# Designing a minibinder against the Chryseobacterium lipopolysaccharide-assembly protein

Target sequence: MRKLLLGLFLTSVTVCLSAQSSSSKSINKDYYKDKTLIFNYNTSSVENFNVEGPHAGMFIQPDVKKTFEEAVSEMAKETKINLINSVDSGSDHIDSKILDITWQFQLFSAELTTKVNFNVNNQNYMSTGSFKNMGGGSERKNLKKALKNSIYNFLIEYQK

Starting binder: MSLPELRITLAQLEFKLAGNEREYARDIETGGDETPEQLAADLEEIIQYRENIREVRAEIAAAQ

In silico complex, binder last:
Amino acid sequence: MRKLLLGLFLTSVTVCLSAQSSSSKSINKDYYKDKTLIFNYNTSSVENFNVEGPHAGMFIQPDVKKTFEEAVSEMAKETKINLINSVDSGSDHIDSKILDITWQFQLFSAELTTKVNFNVNNQNYMSTGSFKNMGGGSERKNLKKALKNSIYNFLIEYQK
Amino acid sequence: MSLPELRITLAQLEFKLAGNEREYARDIETGGDETPEQLAADLEEIIQYRENIREVRAEIAAAQ
Repeated sequence: MRKLLLGLFLTSVTVCLSAQSSSSKSINKDYYKDKTLIFNYNTSSVENFNVEGPHAGMFIQPDVKKTFEEAVSEMAKETKINLINSVDSGSDHIDSKILDITWQFQLFSAELTTKVNFNVNNQNYMSTGSFKNMGGGSERKNLKKALKNSIYNFLIEYQK
Repeated sequence: MSLPELRITLAQLEFKLAGNEREYARDIETGGDETPEQLAADLEEIIQYRENIREVRAEIAAAQ
């Protein structure tokens, strides 16, 4: 009974938006060249985290909304895609709802996974992201990297 | 928490604090990409870890 990452793909709605020639795991810059993607943080997002491993009630959890908005802004800078944050919702805005944040703690490492549903034009894109930290460090930065991975995976699916 | 659990928790908190302190010092010295607001948030994390460590040490002392 394996509910692996493969099981998550089987239970989520996957939408291929276009039949572009790219099947790689890279951003299609031609697809995004003239697009503006407007992300709206859904206030119904979870901000209570699932924590696994040693009792982590003593670990600091960052501001989830602010960290998501930082992740969008950093992805914009890194990809050169016009990704922006908006407080306003709209049918052509990307409604971003964080469904799960899981910290899996080990003694000297942590793996953070995020599950985000991006809804745009009545299409749902379920994107999982992760980041494994081996050296400690800021929980805000760790969450930001996991959320950037969720956004990256959304961009890979959205361009299809 | 039991005394063994408290000792494990302390080791993990000390590891996290050390990592955060190294990152913060590096960001201050090298002028990384952090904004003043982000640096303030990182400092708040460090302060809270120091407080949590003090509390766990006190619990360990009380349980001995």

All structures and outcomes here are computed, so each verdict reflects a predicted interface and not a measured affinity.

## 1. Phe15 to Leu

Phe15, on the binder's first helix, rests against the target's Phe108, Gly135 and Gly136. What happens when Leu takes its place?

Predicted binding is essentially unchanged, so the starting design remains the reference, the best design so far and the parent of the next mutant. Leu15 keeps only the Gly135 contact, while binder Thr9 and Lys16 gain hydrogen bonds to the target's backbone. These may offset the loss of the ring.

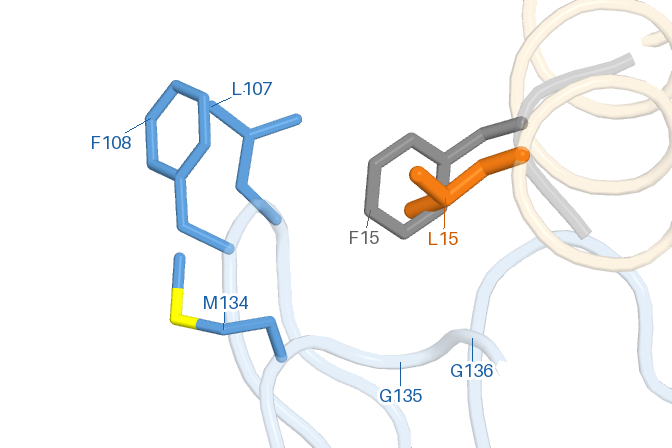
Phe15 to Leu, with the old side chain in gray, the new one in orange and target residues, including Phe108, Gly135 and Gly136, in blue. In every panel, a dashed line is a polar contact in that particular model; a bond that most other predictions lack is treated as absent in the text.

## 2. Lys16 to Asn

Binder Lys16 lies against target Gly136, hydrogen bonds to the Gly137 backbone and forms a salt bridge with Glu139. How does a short, neutral Asn compare?

The mutant ranks about level with the reference and is set aside. Asn16 only grazes those residues and target Phe105, which suggests that lysine's contacts contribute little overall.

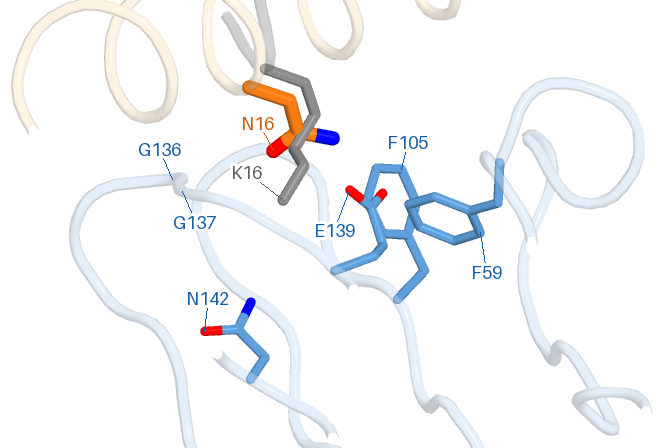
Lys16 to Asn beside target Phe105, Gly136, Gly137 and Glu139.

## 3. Asn20 to Glu

A turn further along, binder Asn20 hydrogen bonds to the backbone of target Gly137 and touches Ser138. What does an acidic Glu do here?

Predicted affinity hardly moves, and Asn stays. Glu20 lies against Gly137 and Ser138 but lacks the hydrogen bond and brings its negative charge near target Glu139. New contacts elsewhere, including those of binder Thr9 with target Pro54, may compensate.

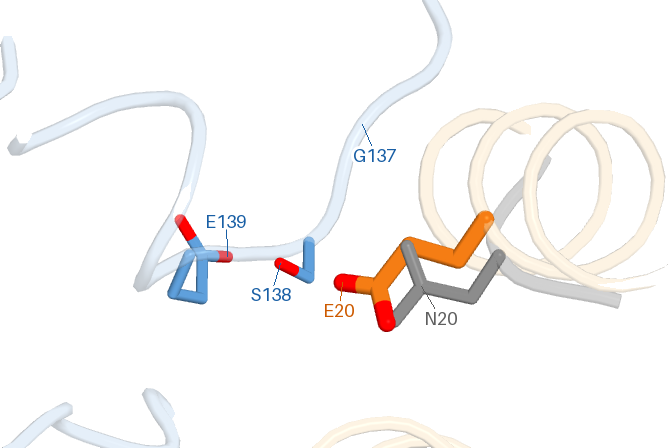
Asn20 to Glu beside target Gly137, Ser138 and Glu139.

## 4. Asn20 to Asp

What if binder Asn20, next to target Gly137 and Ser138, instead becomes Asp, an acid of nearly its own shape?

Predicted binding is again about the same, and the reference stands. Asp20 preserves the hydrogen bond to Gly137, though it too approaches target Glu139. Since both acids are tolerated, that repulsion is probably weak.

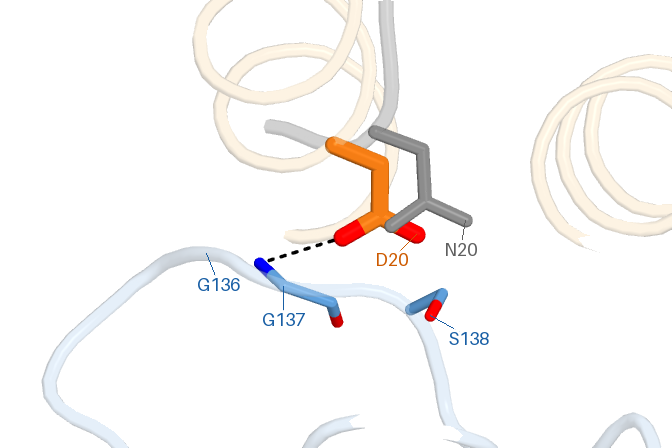
Asn20 to Asp beside target Gly136, Gly137 and Ser138.

## 5. Lys16 to Arg

Binder Lys16 meets target Gly136 and Gly137 and pairs with Glu139. Does it matter if Arg supplies the positive charge?

Predicted affinity rises sharply, and this mutant becomes the reference. Arg16 retains the Gly136 contact and the salt bridge, while binder Thr9 and Leu13 gain contacts with target Pro54 and His55, respectively. Arginine's own contacts do not explain so large a gain. Its broad, flat guanidinium group may fit the glycine-rich loop better and help seat the helix.

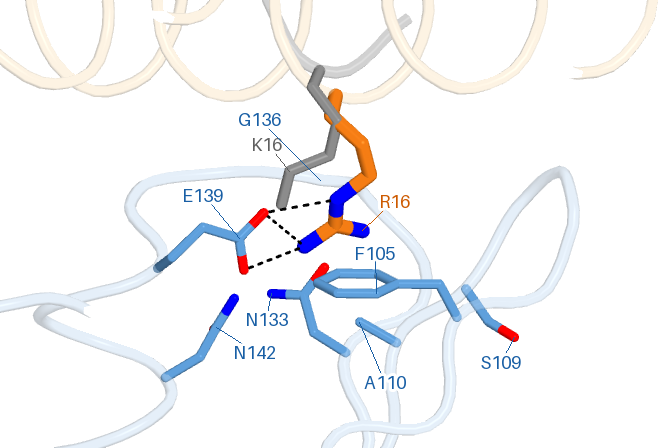
Lys16 to Arg among target Phe105, Asn133, Gly136 and Glu139.

## 6. Ile8 to Met and Arg16 to Lys

Early in the first helix, binder Ile8 touches target Pro54, while Arg16 engages target Gly136 and Glu139. How does the binder fare with Met at 8 and Lys at 16?

It ranks far worse, and neither substitution is kept. Met8 lies against target His55 and Leu107, Lys16 resumes its earlier contacts, and binder Gln12 loses its hydrogen bonds to His55. Undoing the previous gain is the likely cause, though the effect of Met8 cannot be separated.

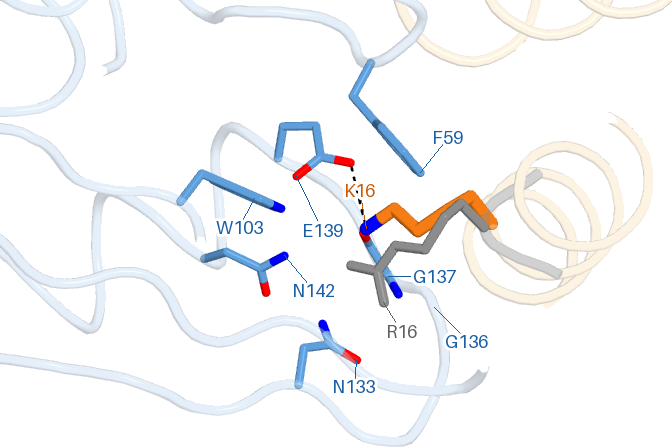
Arg16 to Lys near target Asn133, Gly136, Gly137 and Glu139.

## 7. Gln48 to His

On the binder's second helix, Gln48 leans on target Ile60. What follows from placing His there?

This substitution is expected to help, and it joins the reference. His48 touches the same Ile60, so the contacts alone offer no explanation. A rigid ring may cover that hydrophobic side chain better than a flexible amide does.

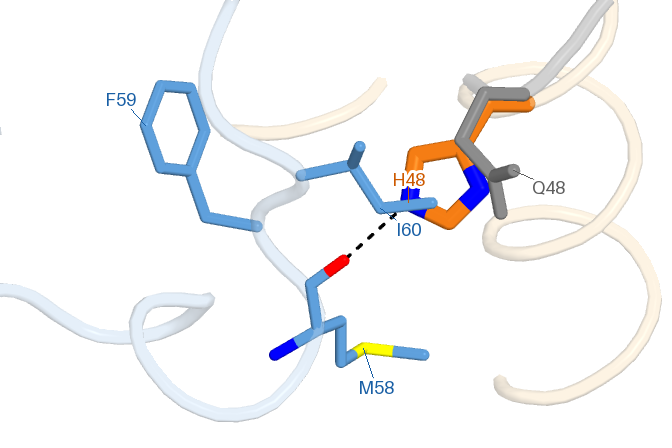
Gln48 to His beside target Met58, Phe59 and Ile60.

## 8. Thr9 to Ile and Gln12 to Ser

Binder Thr9 touches target Pro54 and His55, hydrogen bonding to the proline's backbone. Binder Gln12 touches both of these and target Leu107, with hydrogen bonds to His55 and the Gln106 backbone. What comes of combining Ile at 9 with Ser at 12?

Predicted binding is improved, and both substitutions are carried forward. Ile9 covers Pro54 and His55 without the hydrogen bond, while Ser12 touches Pro54 and still bonds to His55. Binder Phe15 gains contact with target Met134 and Gly136, and binder Arg16 reaches His55. A more hydrophobic residue beside a smaller one may let the helix settle more snugly, but neither can be credited alone.

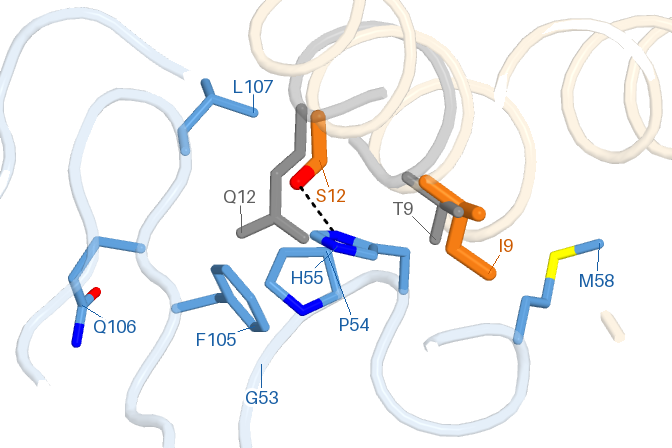
Thr9 to Ile and Gln12 to Ser near target Pro54, His55, Gln106 and Leu107.

## 9. Asp27 to Asn

Late in the first helix, binder Asp27 forms a salt bridge with target Lys141. How does its neutral counterpart, Asn, perform?

Predicted affinity falls, so Asp is retained. Asn27 only brushes Lys141, and although binder Asp42 now pairs with that lysine, binder Arg16 loses its hydrogen bond to target Gly136. Asp and Asn are so alike in shape that the missing charge is the probable cause.

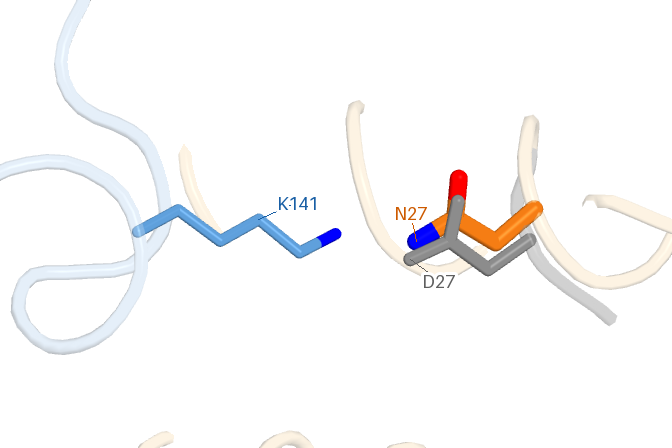
Asp27 to Asn beside target Lys141.

## 10. Ser12 to Trp and Arg16 to Lys

Binder Ser12 contacts target Pro54 and His55. By now, binder Arg16 touches target His55 and Phe105, hydrogen bonds to Asn133 and the backbone of Gly136 and Gly137, and pairs with Glu139. What is the effect of Trp at 12 together with Lys at 16?

Predicted binding is greatly reduced, and the reference holds. Trp12 spreads over target His55, Phe105 and Leu107 without serine's hydrogen bond. Lys16 keeps the salt bridge but misses His55, Phe105 and Asn133. Losing arginine could account for the drop, leaving the role of Trp uncertain.

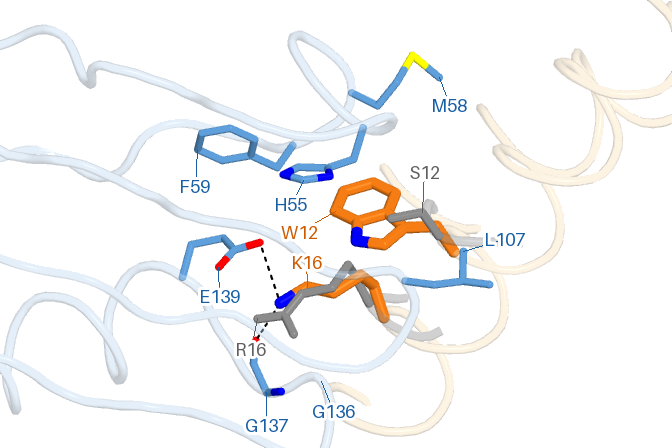
Ser12 to Trp and Arg16 to Lys near target His55, Leu107, Gly136 and Glu139.

## 11. Leu13 to Arg

Leu13, on the binder's first helix, sits against target His55. What happens with Arg, which is longer and can donate hydrogen bonds?

The mutant ranks far worse and is dropped. Arg13 hydrogen bonds to His55 and reaches target Met58, yet binder Ile8 and Ser12 lose contact with target Pro54, and binder Ile9 with His55. The long, charged side chain seems to make its contacts at its neighbors' expense.

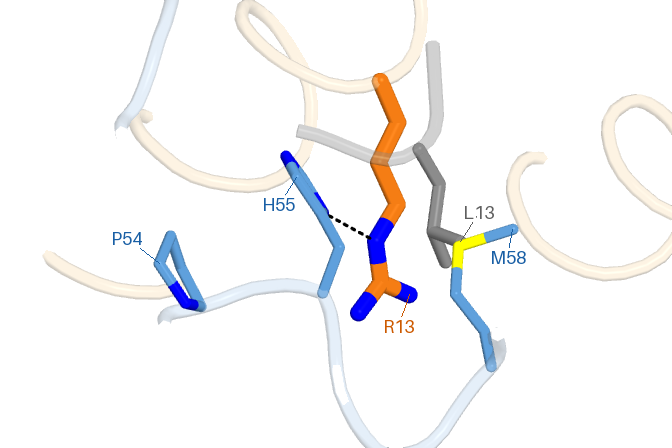
Leu13 to Arg beside target Pro54, His55 and Met58.

## 12. Tyr49 to Gln

From the second helix, binder Tyr49 lies against target Glu139 and hydrogen bonds to it. How does Gln, also polar but smaller, compare?

The substitution is expected to hurt, so Tyr stays. Gln49 loses Glu139 and merely skims target Gly137, while binder Arg16 loses its contact with target Phe105 and its bond to Gly136. Tyrosine's reach probably matters, perhaps because it steadies the glutamate that Arg16 also uses.

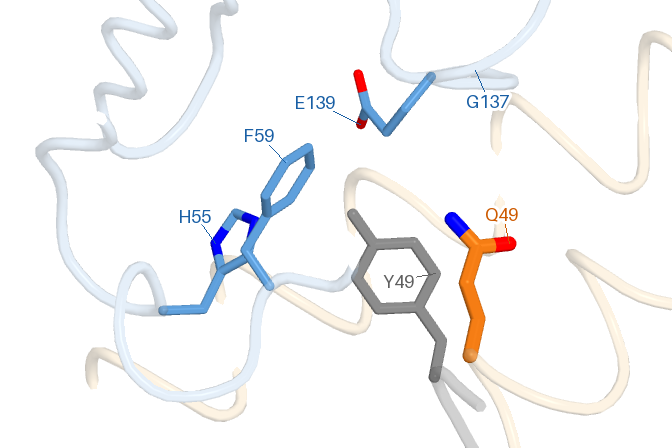
Tyr49 to Gln near target His55, Phe59, Gly137 and Glu139.

## 13. Ile9 to Thr and Arg16 to Lys

Binder Ile9 covers target Pro54 and His55, while Arg16 links the target's His55 and Phe105 to Asn133, the glycine-rich loop and Glu139. What if both revert to their starting residues, Thr and Lys?

Predicted affinity falls steeply, and the reference is kept. Thr9 regains its hydrogen bond to Pro54, but Lys16 holds only Gly137 and Glu139, and binder Phe15 slips off target Met134 and Gly136. Lysine is again the likely cause, although this pair does not isolate it.

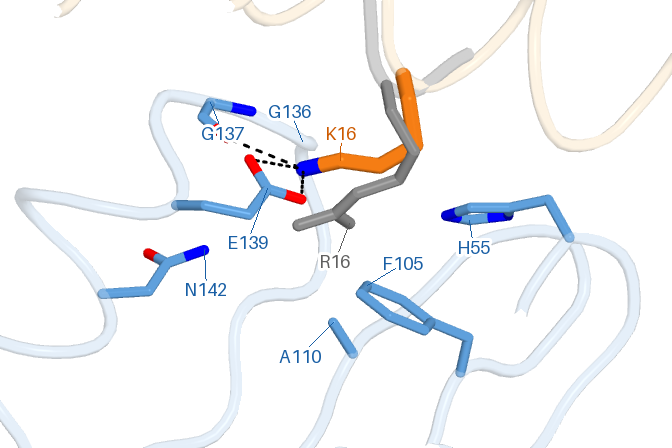
Arg16 to Lys among target His55, Phe105, Gly137 and Glu139.

## 14. Ala41 to Val

Ala41, on the binder's second helix, scarcely reaches target Arg140. Does the larger Val make a difference?

Predicted binding is effectively unchanged, and Ala remains. Val41 does rest against Arg140, but a small nonpolar contact with a flexible, charged side chain is probably worth little.

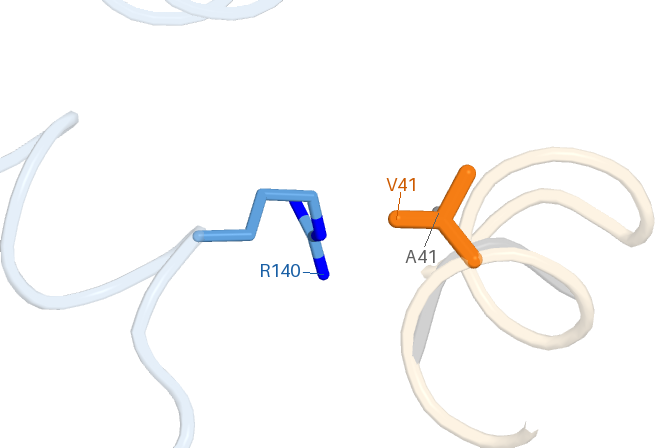
Ala41 to Val beside target Arg140.

## 15. Leu13 to Ser and Tyr49 to Leu

Binder Leu13 touches target His55, and binder Tyr49 bonds to target Glu139. Where does a mutant with Ser at 13 and Leu at 49 rank?

It ranks far below the reference and is discarded. Ser13 hardly meets His55, Leu49 has no consistent contact with the target, and the hydrogen bonds from binder Ser12 to His55 and from binder Arg16 to target Asn133 disappear. Both replacements appear too short for their partners, though their shares of the loss are unknown.

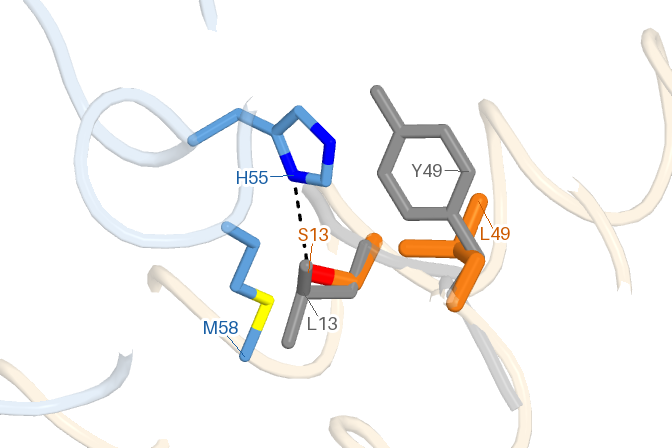
Leu13 to Ser and Tyr49 to Leu near target His55 and Met58, with the old binder laid onto the new pose.

## 16. Arg16 to Lys

Binder Arg16 contacts target His55, Phe105, Asn133, Gly136, Gly137 and Glu139. What does Lys do as the only substitution?

Predicted binding is sharply reduced, so Arg stays. Lys16 still touches His55 and Phe105, bonds to Gly137 and pairs with Glu139, but the hydrogen bonds to Asn133 and Gly136 are gone. Charge alone appears insufficient: guanidinium can donate hydrogen bonds across a wider span than lysine's amine. This substitution could by itself explain the losses in the double mutants that contain it.

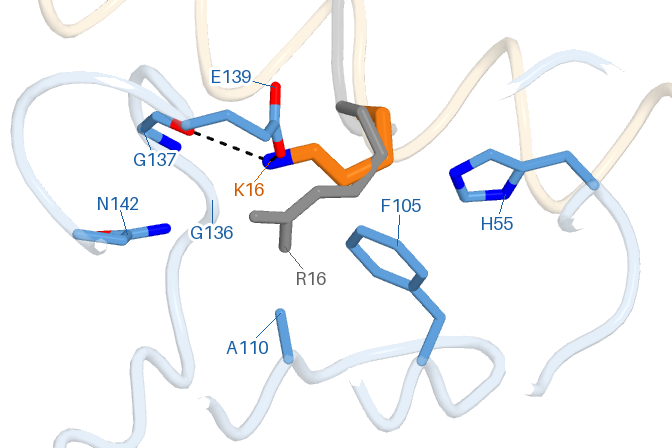
Arg16 to Lys beside target His55, Phe105, Gly136 and Glu139.

## 17. Arg16 to Phe

Besides its polar contacts, binder Arg16 lies against the rings of target His55 and Phe105. How does an aromatic Phe suit this spot?

The substitution is expected to hurt considerably and is not adopted. Phe16 meets both rings, plus target Ser109 and Ala110, but forms no hydrogen bond or salt bridge. Taken with the Lys and Asn mutants, this suggests that the site rewards arginine's combination of flatness, charge and hydrogen bonding.

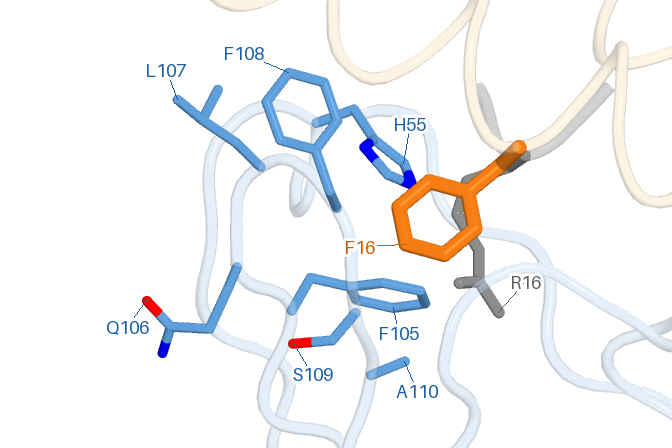
Arg16 to Phe among target His55, Phe105, Ser109 and Ala110.

## What this target wants from a binder

The best design overall is mutant 8, which carries Thr9 to Ile, Gln12 to Ser, Lys16 to Arg and Gln48 to His. It ranks far better than the start, and its interface is predicted with confidence.

Final binder: MSLPELRIILASLEFRLAGNEREYARDIETGGDETPEQLAADLEEIIHYRENIREVRAEIAAAQ

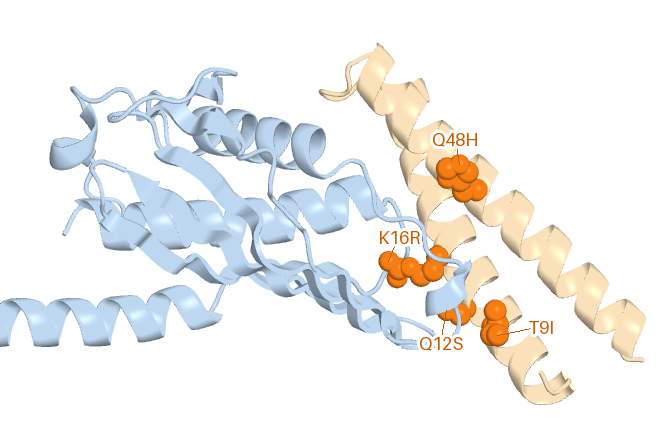
The final complex, with the target in pale blue, the binder in pale orange and the side chains that differ from the start as orange spheres.

Above all, the predictions favor Arg at binder position 16, where it joins the target's His55 and Phe105 to Asn133, the glycine-rich loop and Glu139. Against target Pro54 and His55, they favor Leu at 13 and the pairing of hydrophobic Ile at 9 with small, polar Ser at 12. On the second helix, they prefer rings: His at 48 on target Ile60, and Tyr at 49 reaching target Glu139.

They also favor an acid at binder position 27, facing target Lys141. Binder Glu23, Glu34, Glu37 and Asp42 form further modelled salt bridges with the target's basic residues, though no mutant tests them. Binder positions 15, 20 and 41 tolerate the substitutions tried, without benefit.

The predictions argue against Lys or Phe in place of the binder's Arg16, Arg at 13, neutralizing Asp27 and shortening Tyr49. New contacts at one position are not expected to help if they loosen the fit of its neighbors.